Engineer: The target is a bacterial DUF1579 domain-containing protein.

Target sequence: MHDFDFLEGGWTAHQRRLKVRGAASAEWDEFSSQLCSTQYLDGVTNVDEVVFPTKGWAGLTVRAFDIEKRQWSVYWISSRSGKMFPPVVGGFTGDRGEFYGEDEDDGRHVKVRYTWTKLGPDRARWEQAFSYDDRTWEINWTAEFSRAAPTSCVLGRPQLR

Starting nanobody: EVQLVESGGGLVQPGGSLRLSCAASGFPVSLVSMSWVRQAPGKGLEWIGRINAGGKTKYNPSLESLVTISRDNSKNTLYLQMNSLRAEDTATYYCARSIYDREDGHYTEFDYWGQGTTVTVSS

The predicted pose of the binder on its target:
């Protein structure tokens, strides 16, 4: 239930996304983000908003802890579609969190993996990987987080420059 | 290097059929969305249809009964079958690539185009 305590507050991140997924491509798009995370319900739930200023869009992540199953469900909503994506489910072992789910990528069924790595109070890493064959995994999105000043968040929202 | 090369154009009689090919290199056609687009003389671009990475097709409703898009992944080649051709189907035909953006549910603008192949429907 405290697995995401580290994420509370404001962050900036260096983002890397593959331009073409599933093709062993070496072409990455790189950009910055600002994120604000707030805990609710005594840590049973947390919500973040991430903004991508140079891209002109934002996303929202809702995380809920199932107390009985002792696991997290993680939901992503994109401002570009308003779609709530199928969840990934998992938890942490020490400083590493792994979350798995299923989705579709341009008509292909995929297994989805999110990986969080806690790197101290002011650093964290997030990765997204897909598997199209349930055997091999391709990382297609990474974020390297650095803690931001408290003023970067107002009422839980990123302050755009 | 990404390349798209269309072929199979030419002169065809009204009512005839024609299959165009688009040979791709530098990427597997099975991993992206591929479209056919045409431009009649003096007209704008007209989207014909798309085959997505999963193999599902979608067509311009006005052309759906006349065209079929397919691909042969082993030859890395996209095809356009056209039937019951009419004079108004005279155009330059292009294949083009786009990438699906999961976050917004849209395809990118076409990032690579072929040189085109010309189809002339005339008696």
């Amino acid at each position: 239930m405290h697995d995401f305590d580290f994420l509370e507050g404001g962050w900036t991140a260096h983002q890397r996304r593959l331009k073409v997924r599933g093709a062993a491509s070496a072409e990455w798009d790189e950009f910055s983000s600002q994120l604000c995370s707030t805990q609710y319900l005594d840590g049973v739930t947390n919500v973040d908003e991430v903004v991508f200023p140079t891209k002109g869009w934002a996303g929202l992540t809702v995380r809920a802890f199932d107390i009985e199953k002792r696991q997290w469900s993680v939901y992503w909503i994109s401002s570009r579609s308003g779609k709530m994506f199928p969840p990934v489910v998992g938890g942490f072992t020490g400083d590493r969190g792994e979350f798995y789910g299923e989705d579709e990528d341009d008509g292909r069924h995929v297994k989805v993996r999110y990986t969080w790595t806690k790197l101290g109070p002011d650093r964290a890493r997030w990765e997204q990987a897909f598997s199209y064959d349930d055997r091999t995994w391709e990382i297609n999105w990474t974020a390297e987080f650095s803690r931001a000043a408290p003023t970067s968040c107002v009422l839980g929202r990123p302050q755009l420059r | 290097e990404v390349q798209l090369v269309e072929s199979g154009g030419g002169l065809v009689q009204p009512g005839g059929s024609l299959r165009l090919s688009c040979a791709a290199s530098g990427f597997p056609v099975s991993l992206v969305s591929m479209s056919w687009v045409r431009q009649a003389p003096g007209k704008g671009l007209e989207w014909i249809g798309r085959i997505n990475a999963g193999g599902k097709t979608k067509y311009n409703p006005s052309l759906e009964s006349l065209v079929t898009i397919s691909r042969d992944n082993s030859k890395n080649t996209l095809y356009l079958q056209m039937n019951s051709l009419r004079a108004e189907d005279t155009a330059t035909y292009y294949c083009a690539r786009s990438i699906y953006d999961r976050e917004d549910g849209h395809y990118t603008e076409f990032d690579y185009w072929g040189q085109g192949t010309t189809v002339t429907v005339s008696s």

Analyst: All structures and outcomes here are computed predictions, and no binding has been measured.

Engineer: Numbering each chain sequentially, what does Tyr100Trp do in the binder's CDR3?

Analyst: It scores level with the starting design, which remains the running best. Either ring rests against target Asp106, and the backbone hydrogen bond to target Arg21 persists, so the larger ring seems to add nothing.

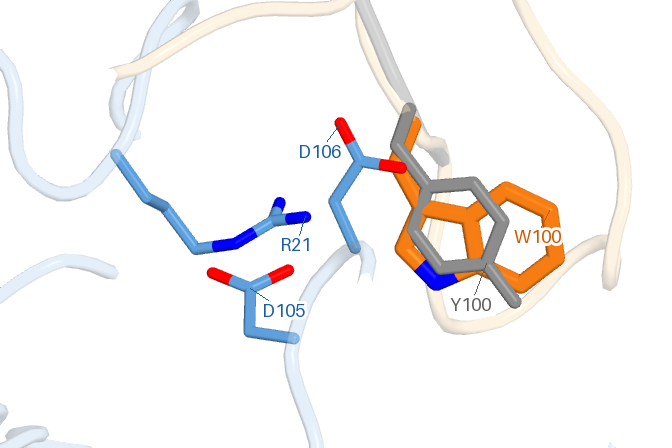
Tyr100Trp, with the old side chain gray, the new one orange, and target Arg21, Asp105 and Asp106 blue. In every panel, a dashed line is a polar contact in that particular model; the text follows the consensus of the predictions, so the two can differ.

Engineer: What about Leu31Glu + Glu103Gln, in CDR1 and CDR3?

Analyst: That scores far below the start. Glu31 still touches target Gly22 and Ala23 and adds Arg108. Gln103 trades packing against target Trp57 and Ser78 for Trp76 and Trp141, and hydrogen-bonds to Gln128. These contacts don't explain the drop, and neither substitution can be blamed alone.

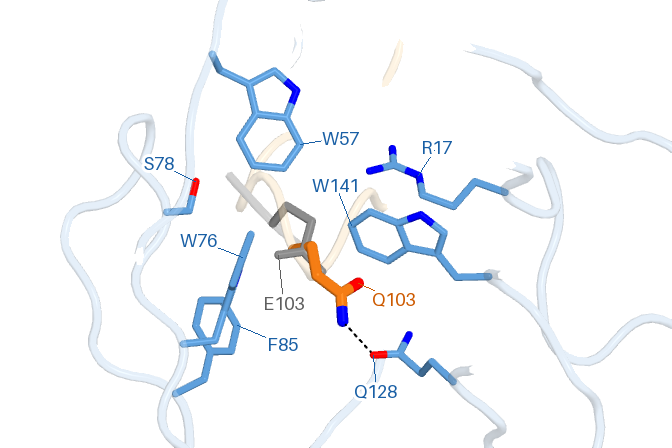
Glu103Gln among target Trp57, Trp76, Ser78, Gln128 and Trp141.

Engineer: And Tyr100Arg?

Analyst: It is predicted to destabilize the complex greatly. Arg100 keeps tyrosine's contacts and adds a salt bridge to target Asp106, but the binder shifts, losing packing against target Val20, Arg21 and Gly22. The new charge pair may come at that loop's expense.

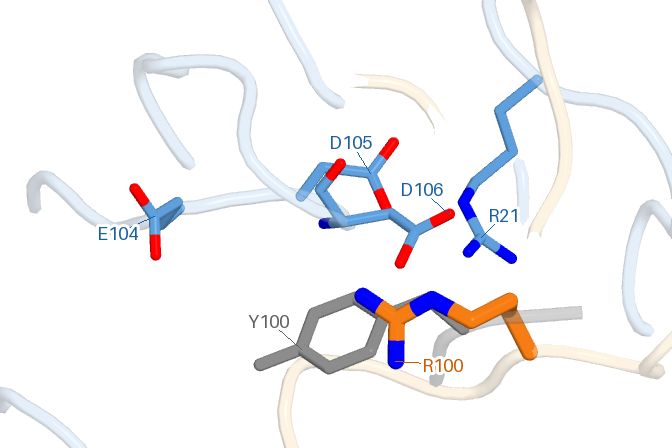
Tyr100Arg near target Arg21 and Asp106, with the old binder laid onto the new pose.

Engineer: How does Leu31Ala + Glu103Asp fare?

Analyst: It scores above the start and becomes the running best. Ala31 only grazes the target loop that leucine leaned on. Asp103 leaves target Trp57 and Ser78, forming salt bridges with Arg17 and Arg21, a hydrogen bond to Gln128 and packing against Trp141. The shorter acid plausibly fits those arginines better, though the trial doesn't separate the two substitutions.

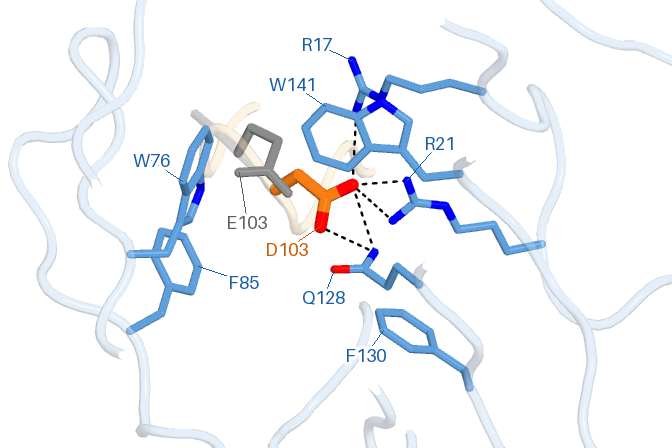
Glu103Asp with target Arg17, Arg21, Gln128 and Trp141.

Engineer: From there, what does Pro28Leu + Ile99Tyr do?

Analyst: The pair scores below the running best. In CDR1, Leu28 loses proline's contact with target Ala23. In CDR3, Tyr99 lies against target Lys19, which isoleucine only brushed. The lost proline contact may outweigh that gain, but either change could be responsible.

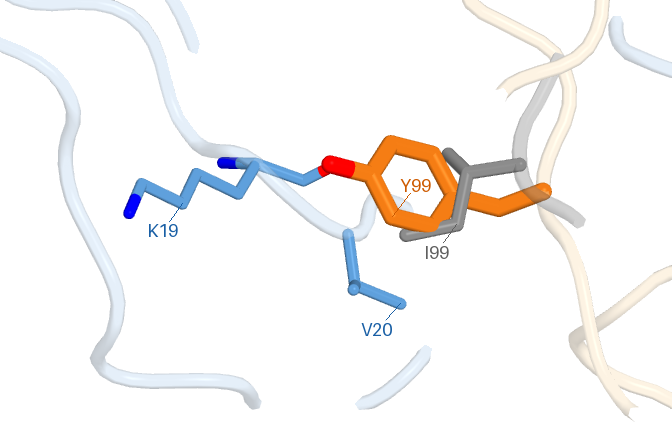
Ile99Tyr beside target Lys19 and Val20.

Engineer: What about Asp104Glu in CDR3?

Analyst: It is predicted to stabilize the complex and joins Ala31 and Asp103 in the running best. Like aspartate, Glu104 pairs with target Arg80 and contacts Trp57 and Ser78. It adds a salt bridge to target Arg17, a hydrogen bond to Trp57 and a backbone hydrogen bond to Ser81. One extra methylene apparently lets the same charge reach both arginines.

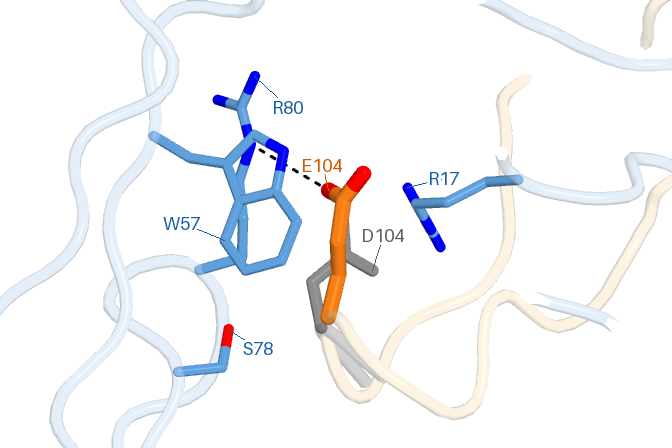
Asp104Glu with target Arg17, Trp57, Ser78 and Arg80.

Engineer: And Ser33Val in CDR1?

Analyst: That scores below the running best. Both side chains merely skim target Asp106, but binder Ala53 loses its backbone-to-backbone bond with that residue, and binder Asp103 loses its bonds to target Arg21 and Trp76. The branched valine may disturb the fit indirectly.

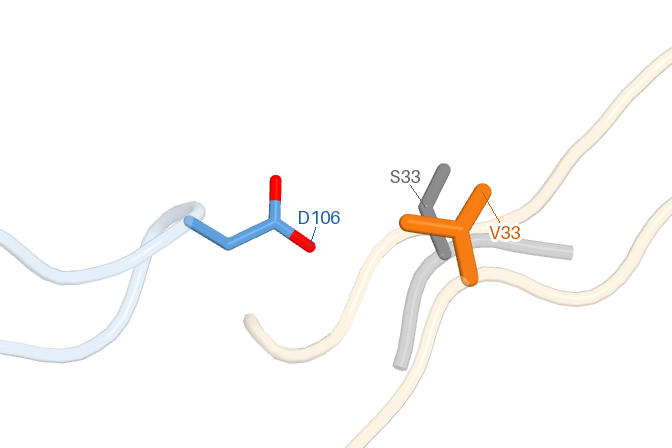
Ser33Val next to target Asp106.

Engineer: What happens with Asp101Tyr + Thr108Ser, both in CDR3?

Analyst: Predicted stability is about unchanged, so the running best stays. Tyr101 replaces a salt bridge to target Arg17 with packing, while binder position 108 has no lasting contact either way. Binder Asp103 loses both salt bridges, perhaps offset by new CDR1 contacts with target Val20 and Asp106.

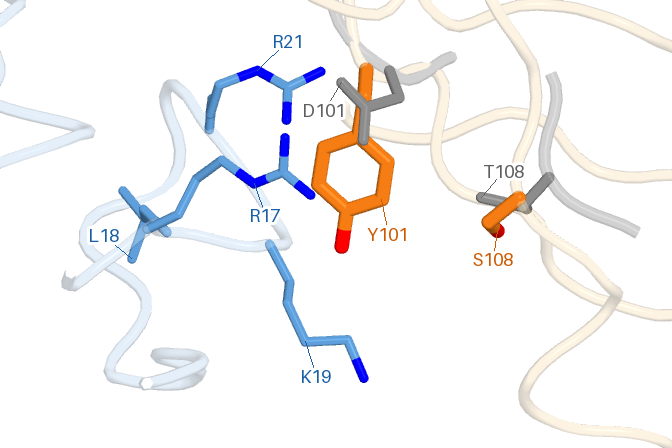
Asp101Tyr + Thr108Ser with target Arg17, Lys19 and Arg21.

Engineer: How about Asp103Thr?

Analyst: It is predicted to destabilize the complex. Thr103 packs against target Trp76 and Trp141, but offers only a hydrogen bond to Arg17 in place of aspartate's salt bridges. Binder Glu104 also loses its bridge to target Arg17. A short, branched side chain may seat this part of CDR3 less well.

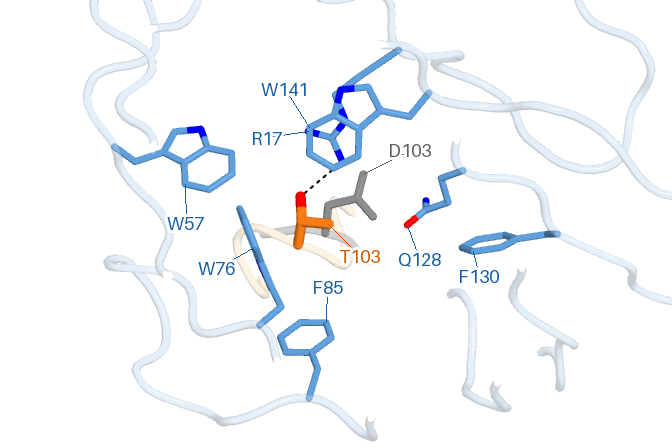
Asp103Thr among target Arg17, Trp76 and Trp141.

Engineer: What does Ala31Gly + Ile99Arg give?

Analyst: A design that scores below the running best. Gly31, like alanine, hardly meets the target. Arg99 hydrogen-bonds to the backbone of target Lys19 but gives up isoleucine's packing against Val20. Losing that nonpolar contact could matter, as could glycine's flexibility.

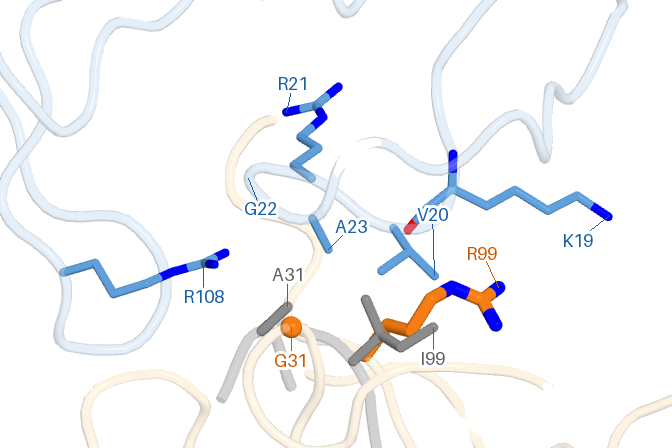
Ala31Gly + Ile99Arg with target Lys19 through Ala23, and Arg108.

Engineer: And Ala31Leu + Tyr107Phe?

Analyst: Together they are predicted to destabilize the complex severely. Leu31 gains packing against target Ala23 as binder Pro28 loses it. In CDR3, Phe107 lacks tyrosine's hydroxyl, and the hydrogen bond and close packing with target Asp106 disappear. That makes the hydroxyl a likely factor, although it isn't tested alone.

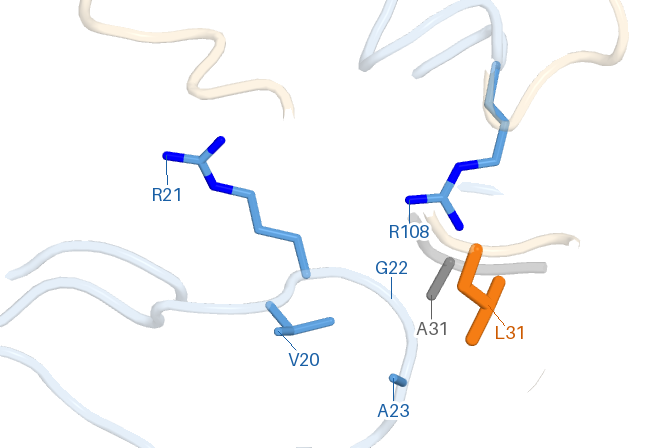
Ala31Leu near target Gly22, Ala23 and Arg108.

Engineer: What about Val32Asn + Arg102Asn, in CDR1 and CDR3?

Analyst: This scores far below the running best, and the binder docks differently. Binder Arg102 lies against target Phe85 and Phe130 and pairs with the target's Asp103, whereas Asn102 only grazes target Arg21. Binder position 32 stays peripheral. Losing arginine's reach and charge is the likelier cause, though both substitutions could contribute.

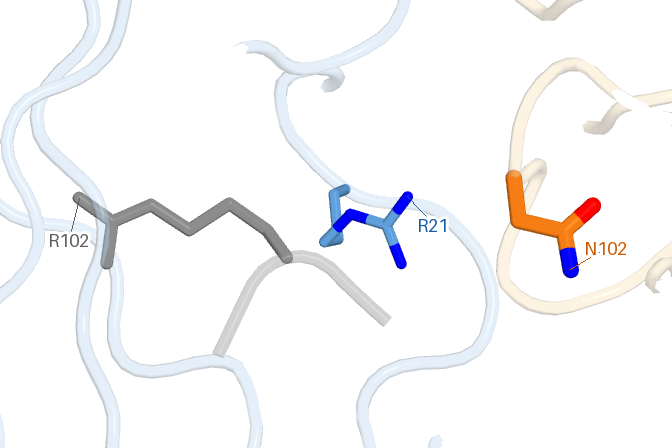
Arg102Asn near target Arg21, with the old binder laid onto the new pose.

Engineer: How does Ile99Gln do?

Analyst: It scores below the running best. Gln99 still contacts target Val20, but exchanges packing against Lys19 for a hydrogen bond to its backbone. As with arginine, that bond seems a poor substitute for isoleucine's nonpolar fit against both residues.

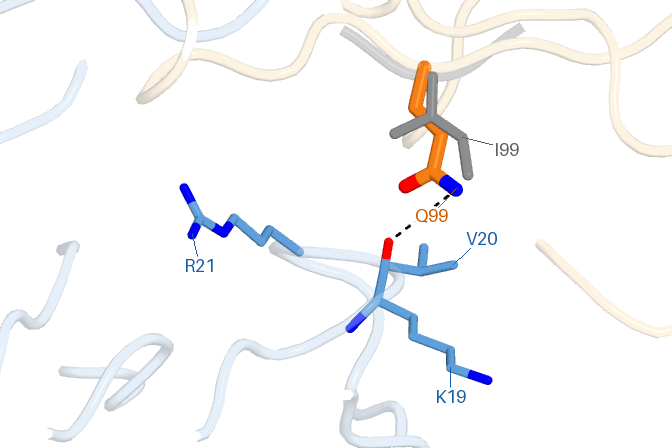
Ile99Gln beside target Lys19, Val20 and Arg21.

Engineer: And Asp103Gln?

Analyst: It scores about even with the running best, which is retained. Gln103 forfeits the salt bridges but keeps contacts with target Trp76, Trp141 and Gln128. Unlike threonine, it preserves both the Gln128 hydrogen bond and binder Glu104's bridge to target Arg17, so charge here seems dispensable. This also casts suspicion on Leu31Glu in the second trial, though the background differs.

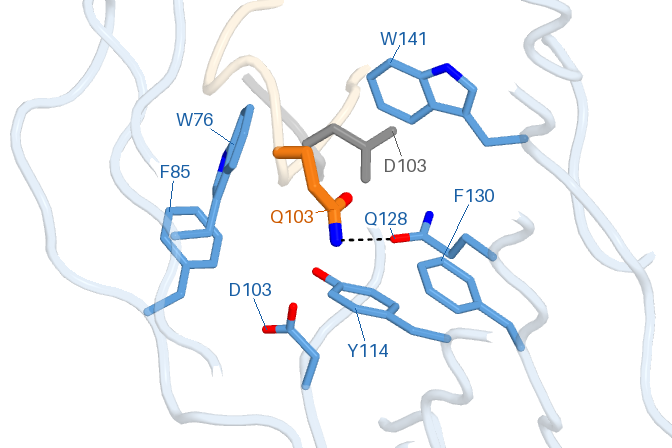
Asp103Gln among target Trp76, Gln128 and Trp141.

Engineer: What does Ser33Tyr + Gly105Phe do?

Analyst: The pair is predicted to destabilize the complex sharply. Tyr33 reaches target Val20 and hydrogen-bonds to Asp106, while Phe105 in CDR3 finds no consistent partner. The binder shifts, breaking its Ala53 backbone bonds to target Asp106 and its Pro28 contact with target Ala23. Added bulk at either position could be responsible.

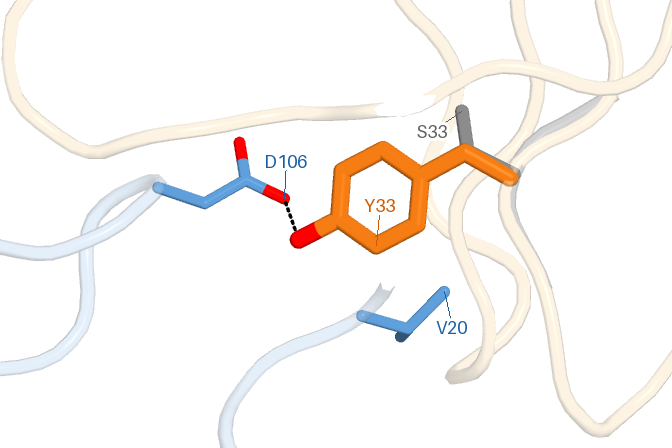
Ser33Tyr with target Val20 and Asp106, the old binder laid onto the new pose.

Engineer: Which design is best overall?

Analyst: Leu31Ala + Glu103Asp + Asp104Glu, which scores far above the start and has a confidently predicted interface.

Its sequence: EVQLVESGGGLVQPGGSLRLSCAASGFPVSAVSMSWVRQAPGKGLEWIGRINAGGKTKYNPSLESLVTISRDNSKNTLYLQMNSLRAEDTATYYCARSIYDRDEGHYTEFDYWGQGTTVTVSS

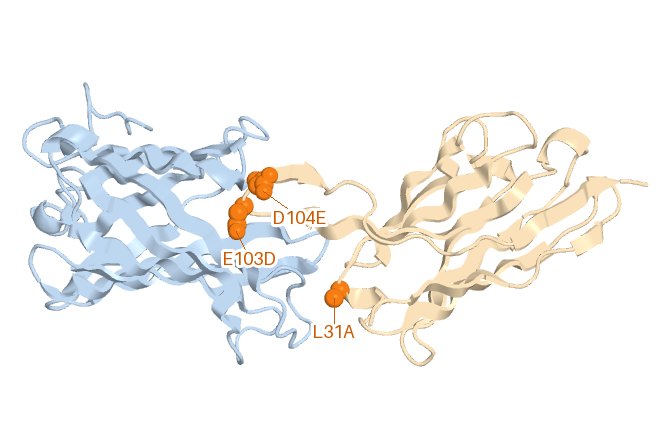
The final complex, with the target pale blue, the binder pale orange, and side chains that differ from the start as orange spheres.

Engineer: What does this target want from a binder?

Analyst: The predictions favor an interface carried by CDR3. Glu104, the one gain traced to a single substitution, is an acid long enough to span target Arg17 and Arg80. Binder position 103 suits aspartate or glutamine, both bonding to target Gln128, better than threonine. Binder Arg102 appears to supply the length and charge for target Phe85, Phe130 and Asp103. Position 99 favors nonpolar isoleucine against target Lys19 and Val20.

Around target Asp106, the favored arrangement is an aromatic ring at binder position 100, probably the hydroxyl of Tyr107, and backbone bonds from Ala53 and Gly54 in CDR2. The predictions argue against arginine at 100, glutamine at 99 and valine at 33. Less certainly, since the substitutions come in pairs, they favor keeping Pro28, Ala31 and Gly105. A new salt bridge or hydrogen bond is not expected to help here if it moves the binder off its existing contacts.